Engineer: The target is a DUF3969 family protein from Lachnospiraceae, and the chain shown may be one domain of it. The binder is a nanobody. Both are numbered sequentially along the chains shown.
Target sequence: MKIENICFKTNEVDTKILLINIIGVLVAIKEKKMSIEEAEKFIFSPYFIQKVKESCDEEQLIDILERGCEIEDIESLLPDRLEYNVQILIDKTLNLLGLLEKKEEDFWI
Starting nanobody: EVQLVESGGGVVQPGGSLRLSCVASRIDVEENLMAWYRQTPGNQRDWLATIIGEDKLRYADSVKGRFTVSRDNAKNTVYLQMNSLRPEDTALYYCRDNLDDYWGQGTLVTVSS

Predicted structure:
């Protein structure tokens, strides 16, 4: 599945969908079910972040994505920090997701 | 708790130079990813430069060739050397580490004639 199909087709609801995907990717990295290289091809890329910045003003989301792009450098150069940094991002993403749960209508309808 | 204190900002003419400093007190800059950002009123923070490990350096395209990040581990300080400054570089400048979610007050750079 190409990242274009997920993100661009759901643009009207993309913040919550994106946060759920970010959480899933981070947990997959933590549990060693997805490589960091694969995550960079999916969601943690400078190109994707630039597209998000063009349509979204949520600073916390941009920060989460930018820190996600740092994970590879942390793994290779500061490996003792990797688990902590991944967990911080999971926690930040969960907190932001919780703030967006205030819609009163069904998400997919 | 991490304290990062930015300084060195000021008013400079176009084409001028400034060196910003970021002094860390609770973390070792040598053992962390350190980055510089800037922000203009009403806009998101923009990433500028990163230093990590044994001087692995990354720069945003908008500042490559004009800005240089460096560090002095003995002073636990990260620097941003800014050359060939333009009016568009006017912003509040921040440093950040990879451990905490703190944004300090920053240091203001104004480039104007």
């Amino acid at each position: 599945m190409k990242i274009e199909n997920i993100c661009f087709k759901t643009n009207e609801v993309d913040t919550k969908i994106l946060l759920i995907n970010i959480i899933g990717v981070l947990v997959a990295i933590k549990e060693k079910k997805m490589s960091i290289e694969e995550a960079e091809k999916f969601i943690f890329s400078p190109y994707f972040i630039q597209k998000v910045k063009e349509s979204c003003d949520e600073e916390q989301l941009i920060d989460i994505l930018e820190r996600g792009c740092e994970i590879e450098d942390i793994e290779s150069l500061l490996p003792d920090r990797l688990e902590y940094n991944v967990q911080i991002l999971i926690d930040k993403t969960l907190n932001l997701l919780g703030l967006l749960e205030k819609k009163e209508e069904d998400f997919w309808i | 708790e991490v304290q990062l204190v930015e300084s060195g900002g000021g008013v400079v003419q176009p084409g001028g130079s400034l060196r910003l400093s970021c002094v860390a007190s609770r973390i070792d800059v040598e053992e962390n990813l350190m980055a510089w950002y800037r922000q203009t009123p009403g806009n998101q923070r923009d990433w500028l430069a990163t230093i990590i490990g044994e001087d692995k350096l990354r720069y945003a395209d908008s500042v490559k060739g004009r800005f240089t990040v460096s560090r002095d581990n003995a002073k636990n300080t990260v620097y941003l050397q800014m050359n060939s400054l333009r009016p568009e570089d006017t912003a509040l400048y921040y440093c950040r580490d990879n451990l905490d979610d703190y944004w300090g007050q920053g240091t203001l750079v104004t480039v104007s004639s």
What does the site look like, and how does the starting design meet it?

Analyst: The site is mostly helical and crowded with charge. Acids (Glu59, Glu70, Asp73) sit among bases (Arg67, Arg81, Lys92), beside a greasy patch of Ile74, Leu77 and Leu78, with Tyr84 nearby. In the nanobody, CDR2 Ile52 covers the greasy patch, CDR1 Leu33 lies against Glu70, and CDR1 Glu31 pairs with Arg81. CDR3 Arg96 pairs with Glu70 and CDR3 Asp101 with Lys92. Structures and binding verdicts alike are computed predictions, not measurements. The starting design is the first reference.

Engineer: Take CDR2 first. What happens with Ile52Arg plus Lys56Asp?

Analyst: That pair is predicted to be severely damaging, so the reference stays. Ile52 rests on target Asp73, Ile74, Leu77 and Leu78, and Lys56 on Leu77. With both replaced, the model finds no placement it trusts. A likely reason is that two charged side chains now face a greasy patch, though the pair doesn't say which matters more.

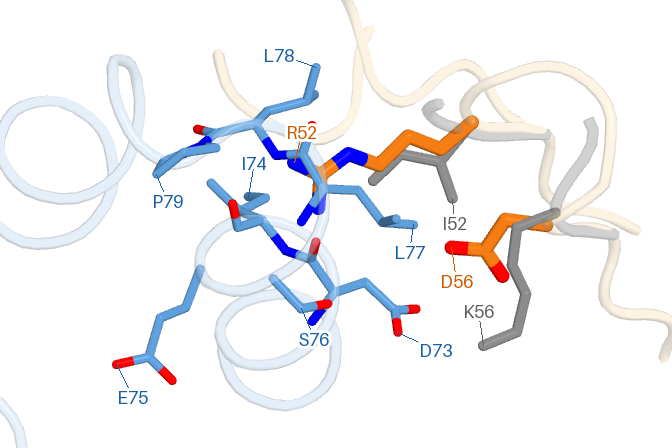
Close-up of Ile52Arg and Lys56Asp laid onto the earlier design's pose, with old side chains gray, new ones orange, and target residues including Asp73, Ile74, Leu77 and Leu78 blue. Dashes in these pictures mark polar contacts in a single prediction; some don't hold up in repeat predictions, and the text doesn't count them.

Engineer: At the end of CDR3, what does Asp101Met do alone?

Analyst: Asp101Met is predicted to be advantageous, and it becomes the reference. Asp101 has a salt bridge with target Lys92. Met101 gives that up but lies against Asp63, Arg67 and Lys92, while framework Tyr37 gains contact with Glu66. Probably the longer, nonpolar side chain gains more from broad contact than the single charge pair offered.

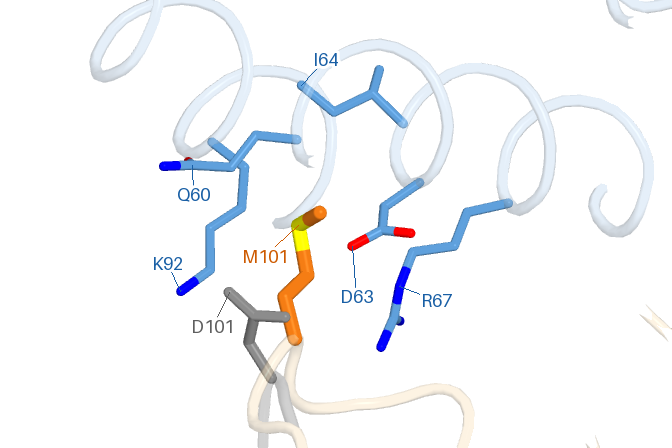
Close-up of Asp101Met, with target residues including Asp63, Arg67 and Lys92.

Engineer: And Leu33Arg in CDR1, also alone?

Analyst: Leu33Arg is predicted to be severely damaging; the reference is unchanged. Leu33 packs against target Glu70, and with arginine there the modelled complex loses any dependable pose. An acid nearby might seem to invite a base, but the larger, charged side chain probably cannot take over leucine's compact role.

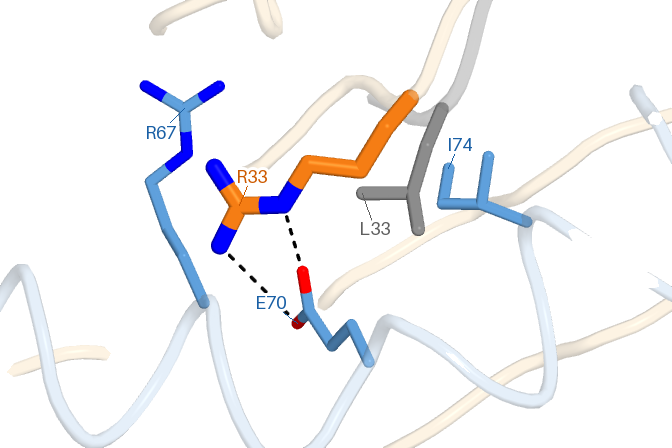
Close-up of Leu33Arg, with target Arg67, Glu70 and Ile74.

Engineer: Next, Asn32Phe in CDR1 with Asn98Arg in CDR3?

Analyst: Together they are predicted to be severely damaging, and the reference holds. Asn32 only grazes target Leu78 and Arg81. Asn98 does more, with a hydrogen bond to Asn85 and another from its backbone to Arg67. The variant has no reliable pose to compare. Bringing a positive charge close to Arg67 may contribute, but the swaps aren't separated.

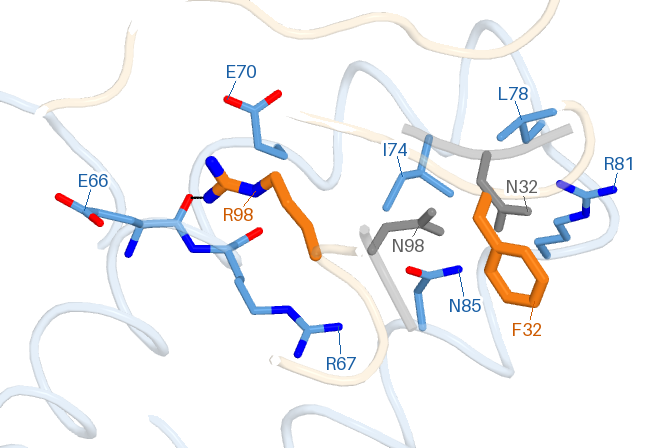
Close-up of Asn98Arg and Asn32Phe, with target residues including Arg67, Glu70, Arg81 and Asn85.

Engineer: What about Glu31Asp together with Met101Asp, which restores the starting residue at 101?

Analyst: This variant is predicted to be damaging, so Met101 stays in the reference. Asp31 keeps both the salt bridge and the backbone hydrogen bond to target Arg81. Asp101 regains its salt bridge with Lys92 but loses the contact with Asp63 and Arg67. That lost packing is the likelier cause, though the shorter acid at 31 could also play a part.

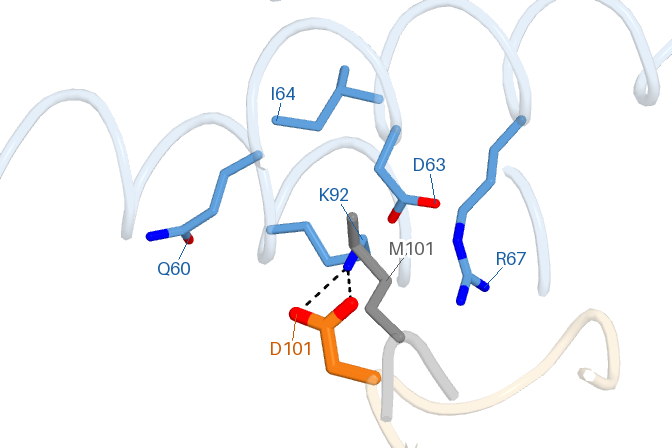
Close-up of Met101Asp, with target residues including Asp63, Arg67 and Lys92.

Engineer: Back in CDR2, how does Ile52Leu with Arg58Gln fare?

Analyst: The pair is predicted to be severely damaging and isn't carried forward. Ile52 covers the greasy patch, while Arg58 has a salt bridge with target Asp73; the variant yields no trustworthy pose. Glutamine cannot supply that charge pair, but leucine is as greasy as isoleucine, so the contacts leave the size of the loss unexplained.

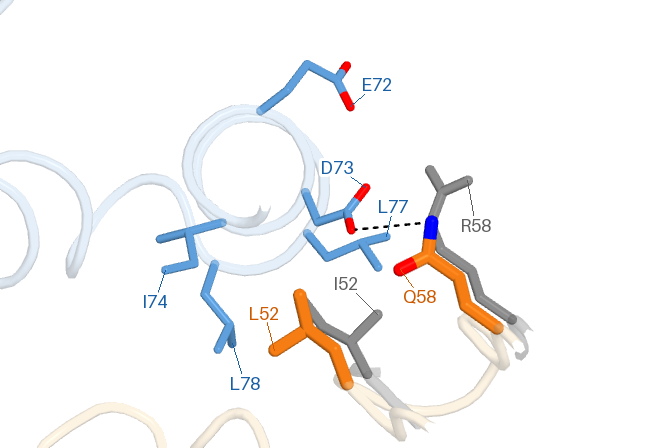
Close-up of Ile52Leu and Arg58Gln, with target residues including Asp73, Ile74, Leu77 and Leu78.

Engineer: Ile52Phe with Arg96Lys, the latter in CDR3?

Analyst: Also predicted to be severely damaging; the reference remains. Arg96 lies along target Arg67, despite the like charge, and pairs with Glu70. Lysine keeps the charge, and phenylalanine stays nonpolar but is bulkier. No dependable pose emerges. Crowding by the ring at 52 is a plausible cause, not an isolated one.

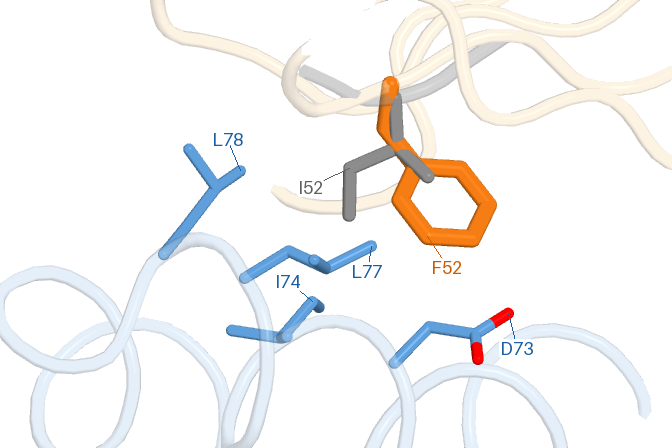
Close-up of Ile52Phe laid onto the earlier design's pose, with target Asp73, Ile74, Leu77 and Leu78.

Engineer: Now a smaller residue at 52: Ile52Val, with Met101His.

Analyst: This one is predicted to be tolerated, about level with the reference, which is kept. Val52 still covers target Leu77 and Leu78 but leaves Asp73 and Ile74. His101 only brushes Arg67. Meanwhile, CDR3 Asp100 forms a salt bridge with Lys92, and Leu99's backbone replaces Asp100's in a hydrogen bond to Arg67. Those gains may offset the lost packing.

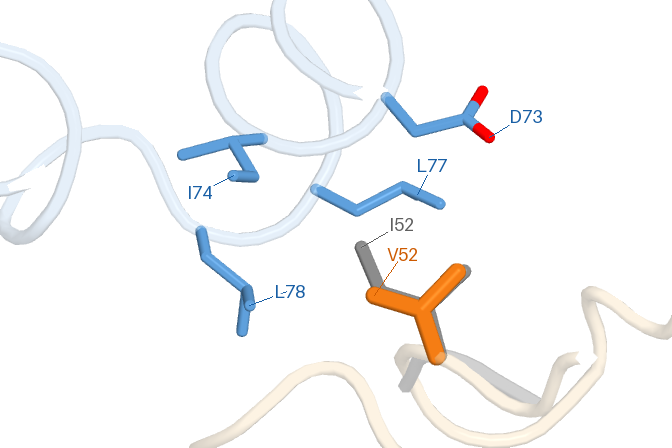
Close-up of Ile52Val, with target Asp73, Ile74, Leu77 and Leu78.

Engineer: What of Glu31Gln in CDR1 and Asp97Glu in CDR3?

Analyst: They are predicted to be damaging, so neither is kept. Gln31 retains the backbone hydrogen bond to target Arg81 but, being neutral, loses the salt bridge. At 97, the backbone hydrogen bond to Arg67 fades to a slight touch. Either loss could account for the result.

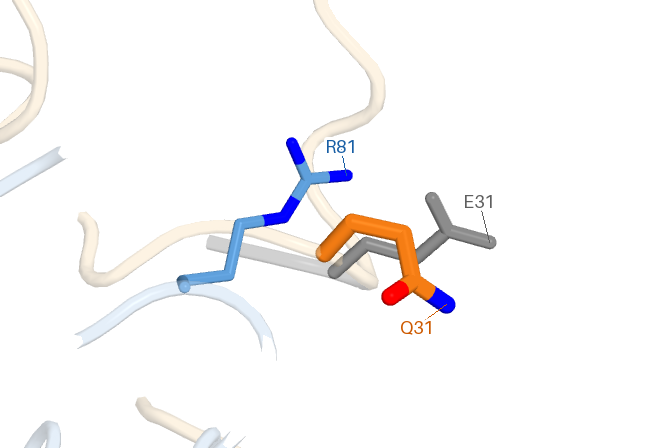
Close-up of Glu31Gln, with target Arg81.

Engineer: Leu33Glu with Arg58Gly?

Analyst: Predicted to be severely damaging; the reference stands. Leu33 borders target Glu70 and Arg58 pairs with Asp73, but the variant has no credible pose. Glu33 would place like charge near Glu70, and glycine has no side chain to meet Asp73. Both are reasonable suspects.

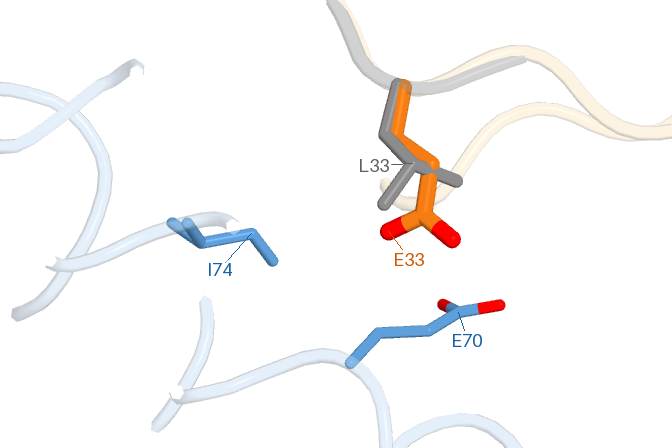
Close-up of Leu33Glu laid onto the earlier design's pose, with target Glu70 and Ile74.

Engineer: Would a greasier CDR2 do, with Ile52Phe and Lys56Ile?

Analyst: No: the combination is predicted to be severely damaging, and the reference is retained. Both original residues touch target Leu77, yet the model cannot place this more hydrophobic version with confidence. Added greasiness evidently isn't enough here, and the bulk of phenylalanine is again a possible reason.

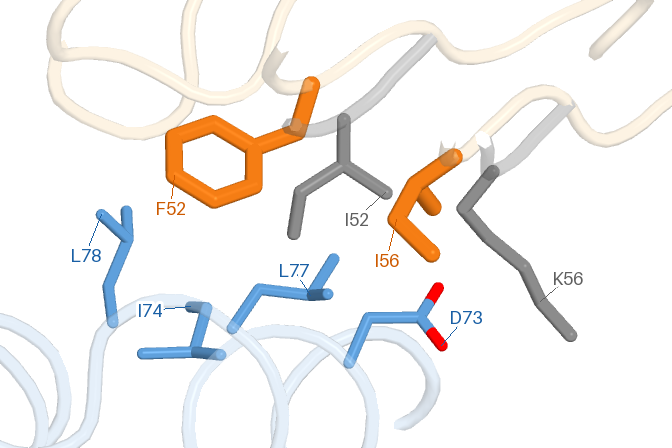
Close-up of Ile52Phe and Lys56Ile, with target Asp73, Ile74, Leu77 and Leu78.

Engineer: Leu33Thr, paired with Met101Phe?

Analyst: That variant is predicted to be severely damaging and goes no further. Leu33 packs on target Glu70, Met101 on Asp63, Arg67 and Lys92; neither contact can be read reliably afterward. Threonine is smaller and more polar than leucine, phenylalanine stiffer than methionine. Which swap does the harm stays open.

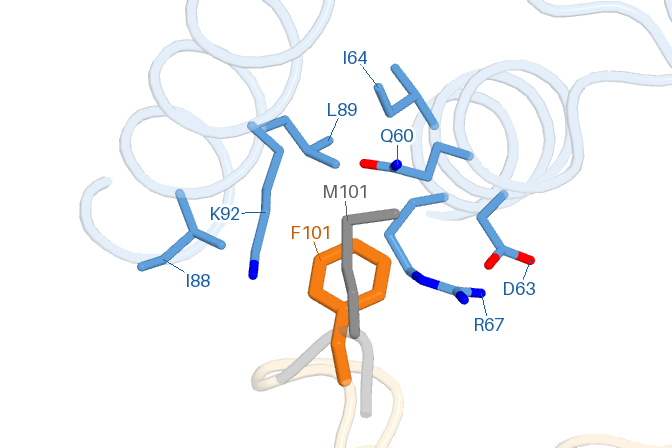
Close-up of Met101Phe, with target residues including Asp63, Arg67 and Lys92.

Engineer: In CDR3, Asn98Tyr with Met101Gln?

Analyst: Severely damaging, by prediction, so the reference keeps Asn98 and Met101. Asn98 bonds with target Asn85 and, through its backbone, Arg67. The altered loop gets no firm pose. Tyrosine is much larger than asparagine and may not fit, while glutamine is more polar than methionine; the effects can't be divided.

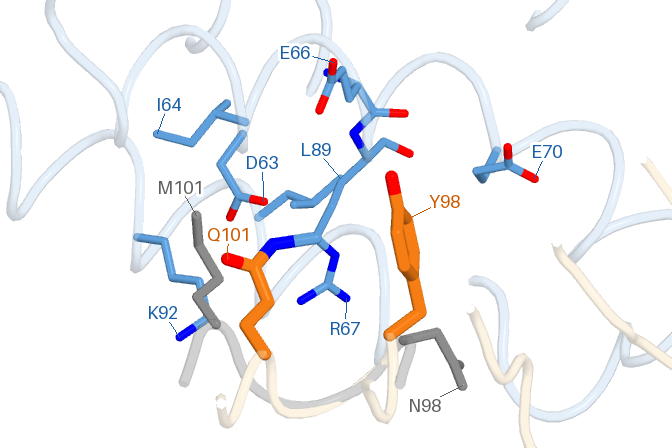
Close-up of Asn98Tyr and Met101Gln, with target residues including Asp63, Arg67, Glu70 and Lys92.

Engineer: Glu31Arg reverses a charge in CDR1. What happens when it comes with Asn32Ser?

Analyst: The pair is predicted to be strongly advantageous and becomes the reference. Glu31's salt bridge with target Arg81 gives way to one between Arg31 and Asp80, and the backbone hydrogen bond to Arg81 remains. Ser32 barely meets Leu78. The whole pose shifts too: Arg96 now pairs with Asp63, Asn98 packs on Arg67, and Tyr37 trades Glu66 for a hydrogen bond to Arg67. The new charge pair probably helps, but the shift and the second swap prevent a clean assignment.

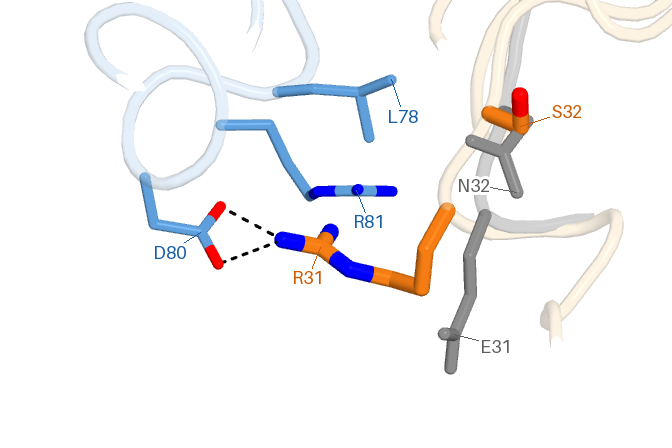
Close-up of Glu31Arg and Asn32Ser, with target Leu78, Asp80 and Arg81.

Engineer: On that reference, what do Arg58His and Asp100Tyr do?

Analyst: They are predicted to be severely damaging, and the reference stays. Asp100, in CDR3, has a salt bridge with target Arg81 and both bonds to and packs on Tyr84. Tyr100 keeps a hydrogen bond to Arg81 and the packing, but not the charge. His58 scarcely reaches Asp73, and Arg31 loses its backbone bond to Arg81. Weakened charge pairing at both positions is a fair inference.

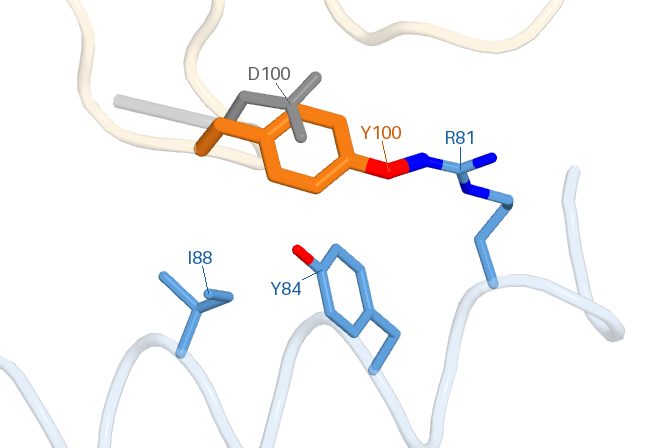
Close-up of Asp100Tyr, with target Arg81, Tyr84 and Ile88.

Engineer: Lys56Ile with Asp100Phe?

Analyst: This variant is predicted to be damaging and is set aside. Ile56 still packs on target Leu77 but drops the salt bridge Lys56 has with Asp73. Phe100 lies on Arg81 and Tyr84 without Asp100's polar bonds. Elsewhere, Asn98 loses its bond to Glu70 and Leu99 its contact with Tyr84. Nonpolar contact apparently doesn't repay the lost charge pairs.

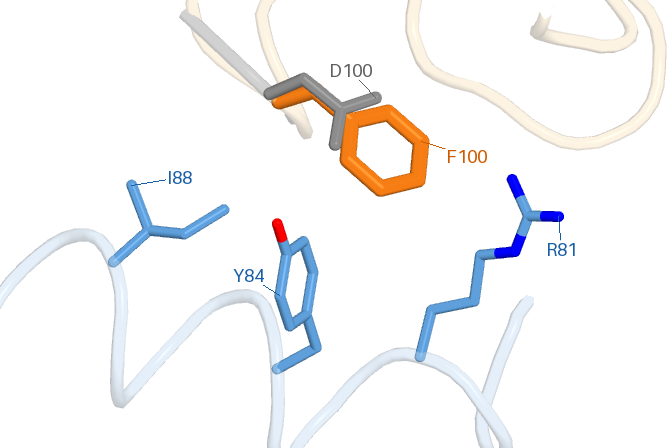
Close-up of Asp100Phe, with target Arg81, Tyr84 and Ile88.

Engineer: Does Leu33Arg behave differently on this reference?

Analyst: It is again predicted to be severely damaging, so Leu33 remains. This time there is a pose to read: Arg33 pairs with target Glu70 but sits near Arg67, a like charge. The pose shifts, Ile52 leaves Asp73, and Arg96 loses Asp63. Framework Gln44 gains bonds to the backbone of Asp57 and Glu59, evidently too little to compensate.

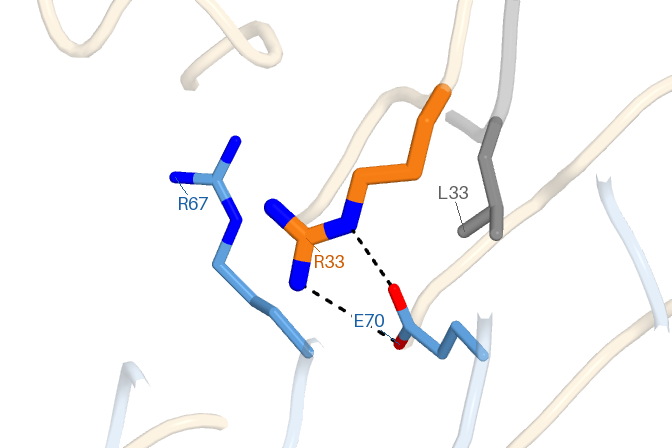
Close-up of Leu33Arg, with target Arg67 and Glu70.

Engineer: Arg58Asn and Leu99Val, both trimming side chains?

Analyst: Together they are predicted to be advantageous, and they form the new reference. Asn58 loses the salt bridge with target Asp73 and has no lasting contact. Val99 keeps Tyr84 but gives up Ile74, Arg81 and Asn85. Ile52 gains contact with Leu78. On paper more is lost than gained, so the contacts don't explain the improvement.

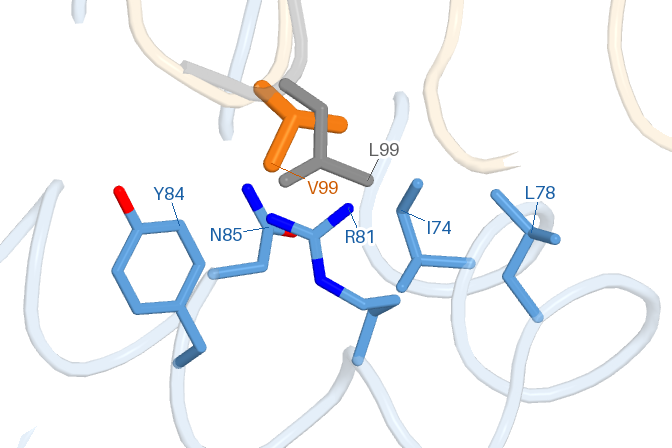
Close-up of Leu99Val, with target Ile74, Leu78, Arg81, Tyr84 and Asn85.

Engineer: And Ile52Tyr by itself?

Analyst: Ile52Tyr is predicted to be severely damaging; the reference is unchanged. Ile52 covers target Asp73, Ile74, Leu77 and Leu78, and no dependable pose survives its replacement. Tyrosine is larger and more polar, so it probably suits this greasy patch poorly.

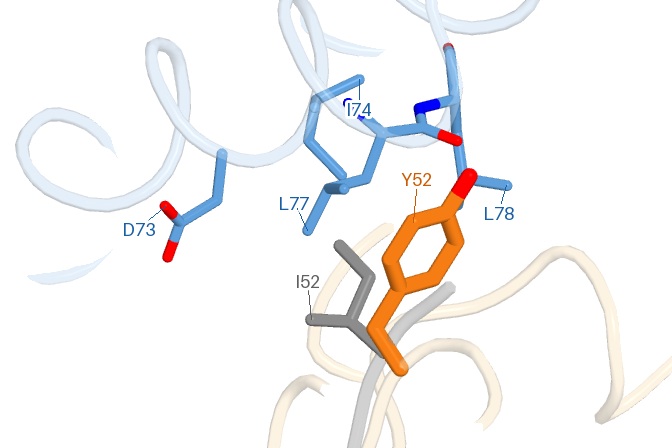
Close-up of Ile52Tyr laid onto the earlier design's pose, with target Asp73, Ile74, Leu77 and Leu78.

Engineer: Which design stands at the end?

Analyst: The one carrying Glu31Arg, Asn32Ser, Arg58Asn, Leu99Val and Asp101Met, predicted to be far stronger than the start, with a confident modelled interface.
Final nanobody: EVQLVESGGGVVQPGGSLRLSCVASRIDVERSLMAWYRQTPGNQRDWLATIIGEDKLNYADSVKGRFTVSRDNAKNTVYLQMNSLRPEDTALYYCRDNVDMYWGQGTLVTVSS

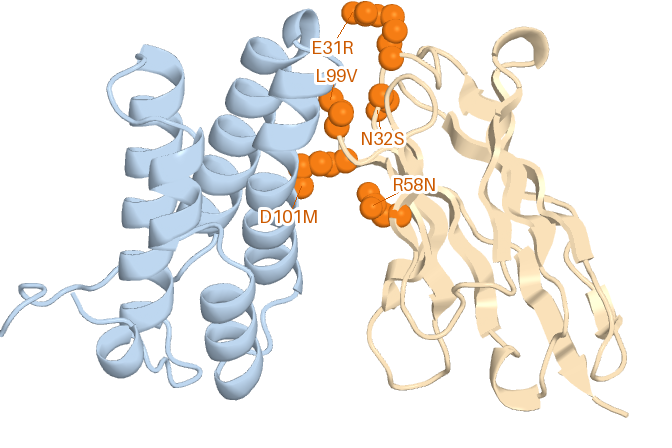
The whole final complex, target pale blue and binder pale orange, with the side chains that differ from the start as orange spheres.

Engineer: So what does this target want from a binder?

Analyst: The predictions favor a compact, branched, greasy side chain at 52 for Ile74, Leu77 and Leu78. Isoleucine serves best, and valine is tolerated alongside Met101His. Avoid tyrosine, which fails alone; arginine, leucine and phenylalanine fail only in pairs. Position 33 wants leucine against Glu70: arginine fails alone on two references, and glutamate and threonine fail in company.

At 101, methionine beats aspartate in a direct comparison, by spreading over Arg67 and Lys92. At 31, arginine facing Asp80 looks favorable, though it arrived with Asn32Ser. Around these, keep Lys56 and Arg96 to meet Asp73 and Asp63, Asp100 to bond with Tyr84, and Asn98 near Arg67 and Glu70. Their replacements did poorly, but always in pairs, so that advice is less certain. Position 58 seems able to do without its salt bridge, at least when valine is at 99. Broadly, the predictions favor matching each charge to its neighbor and keeping bulk and charge off the greasy patch.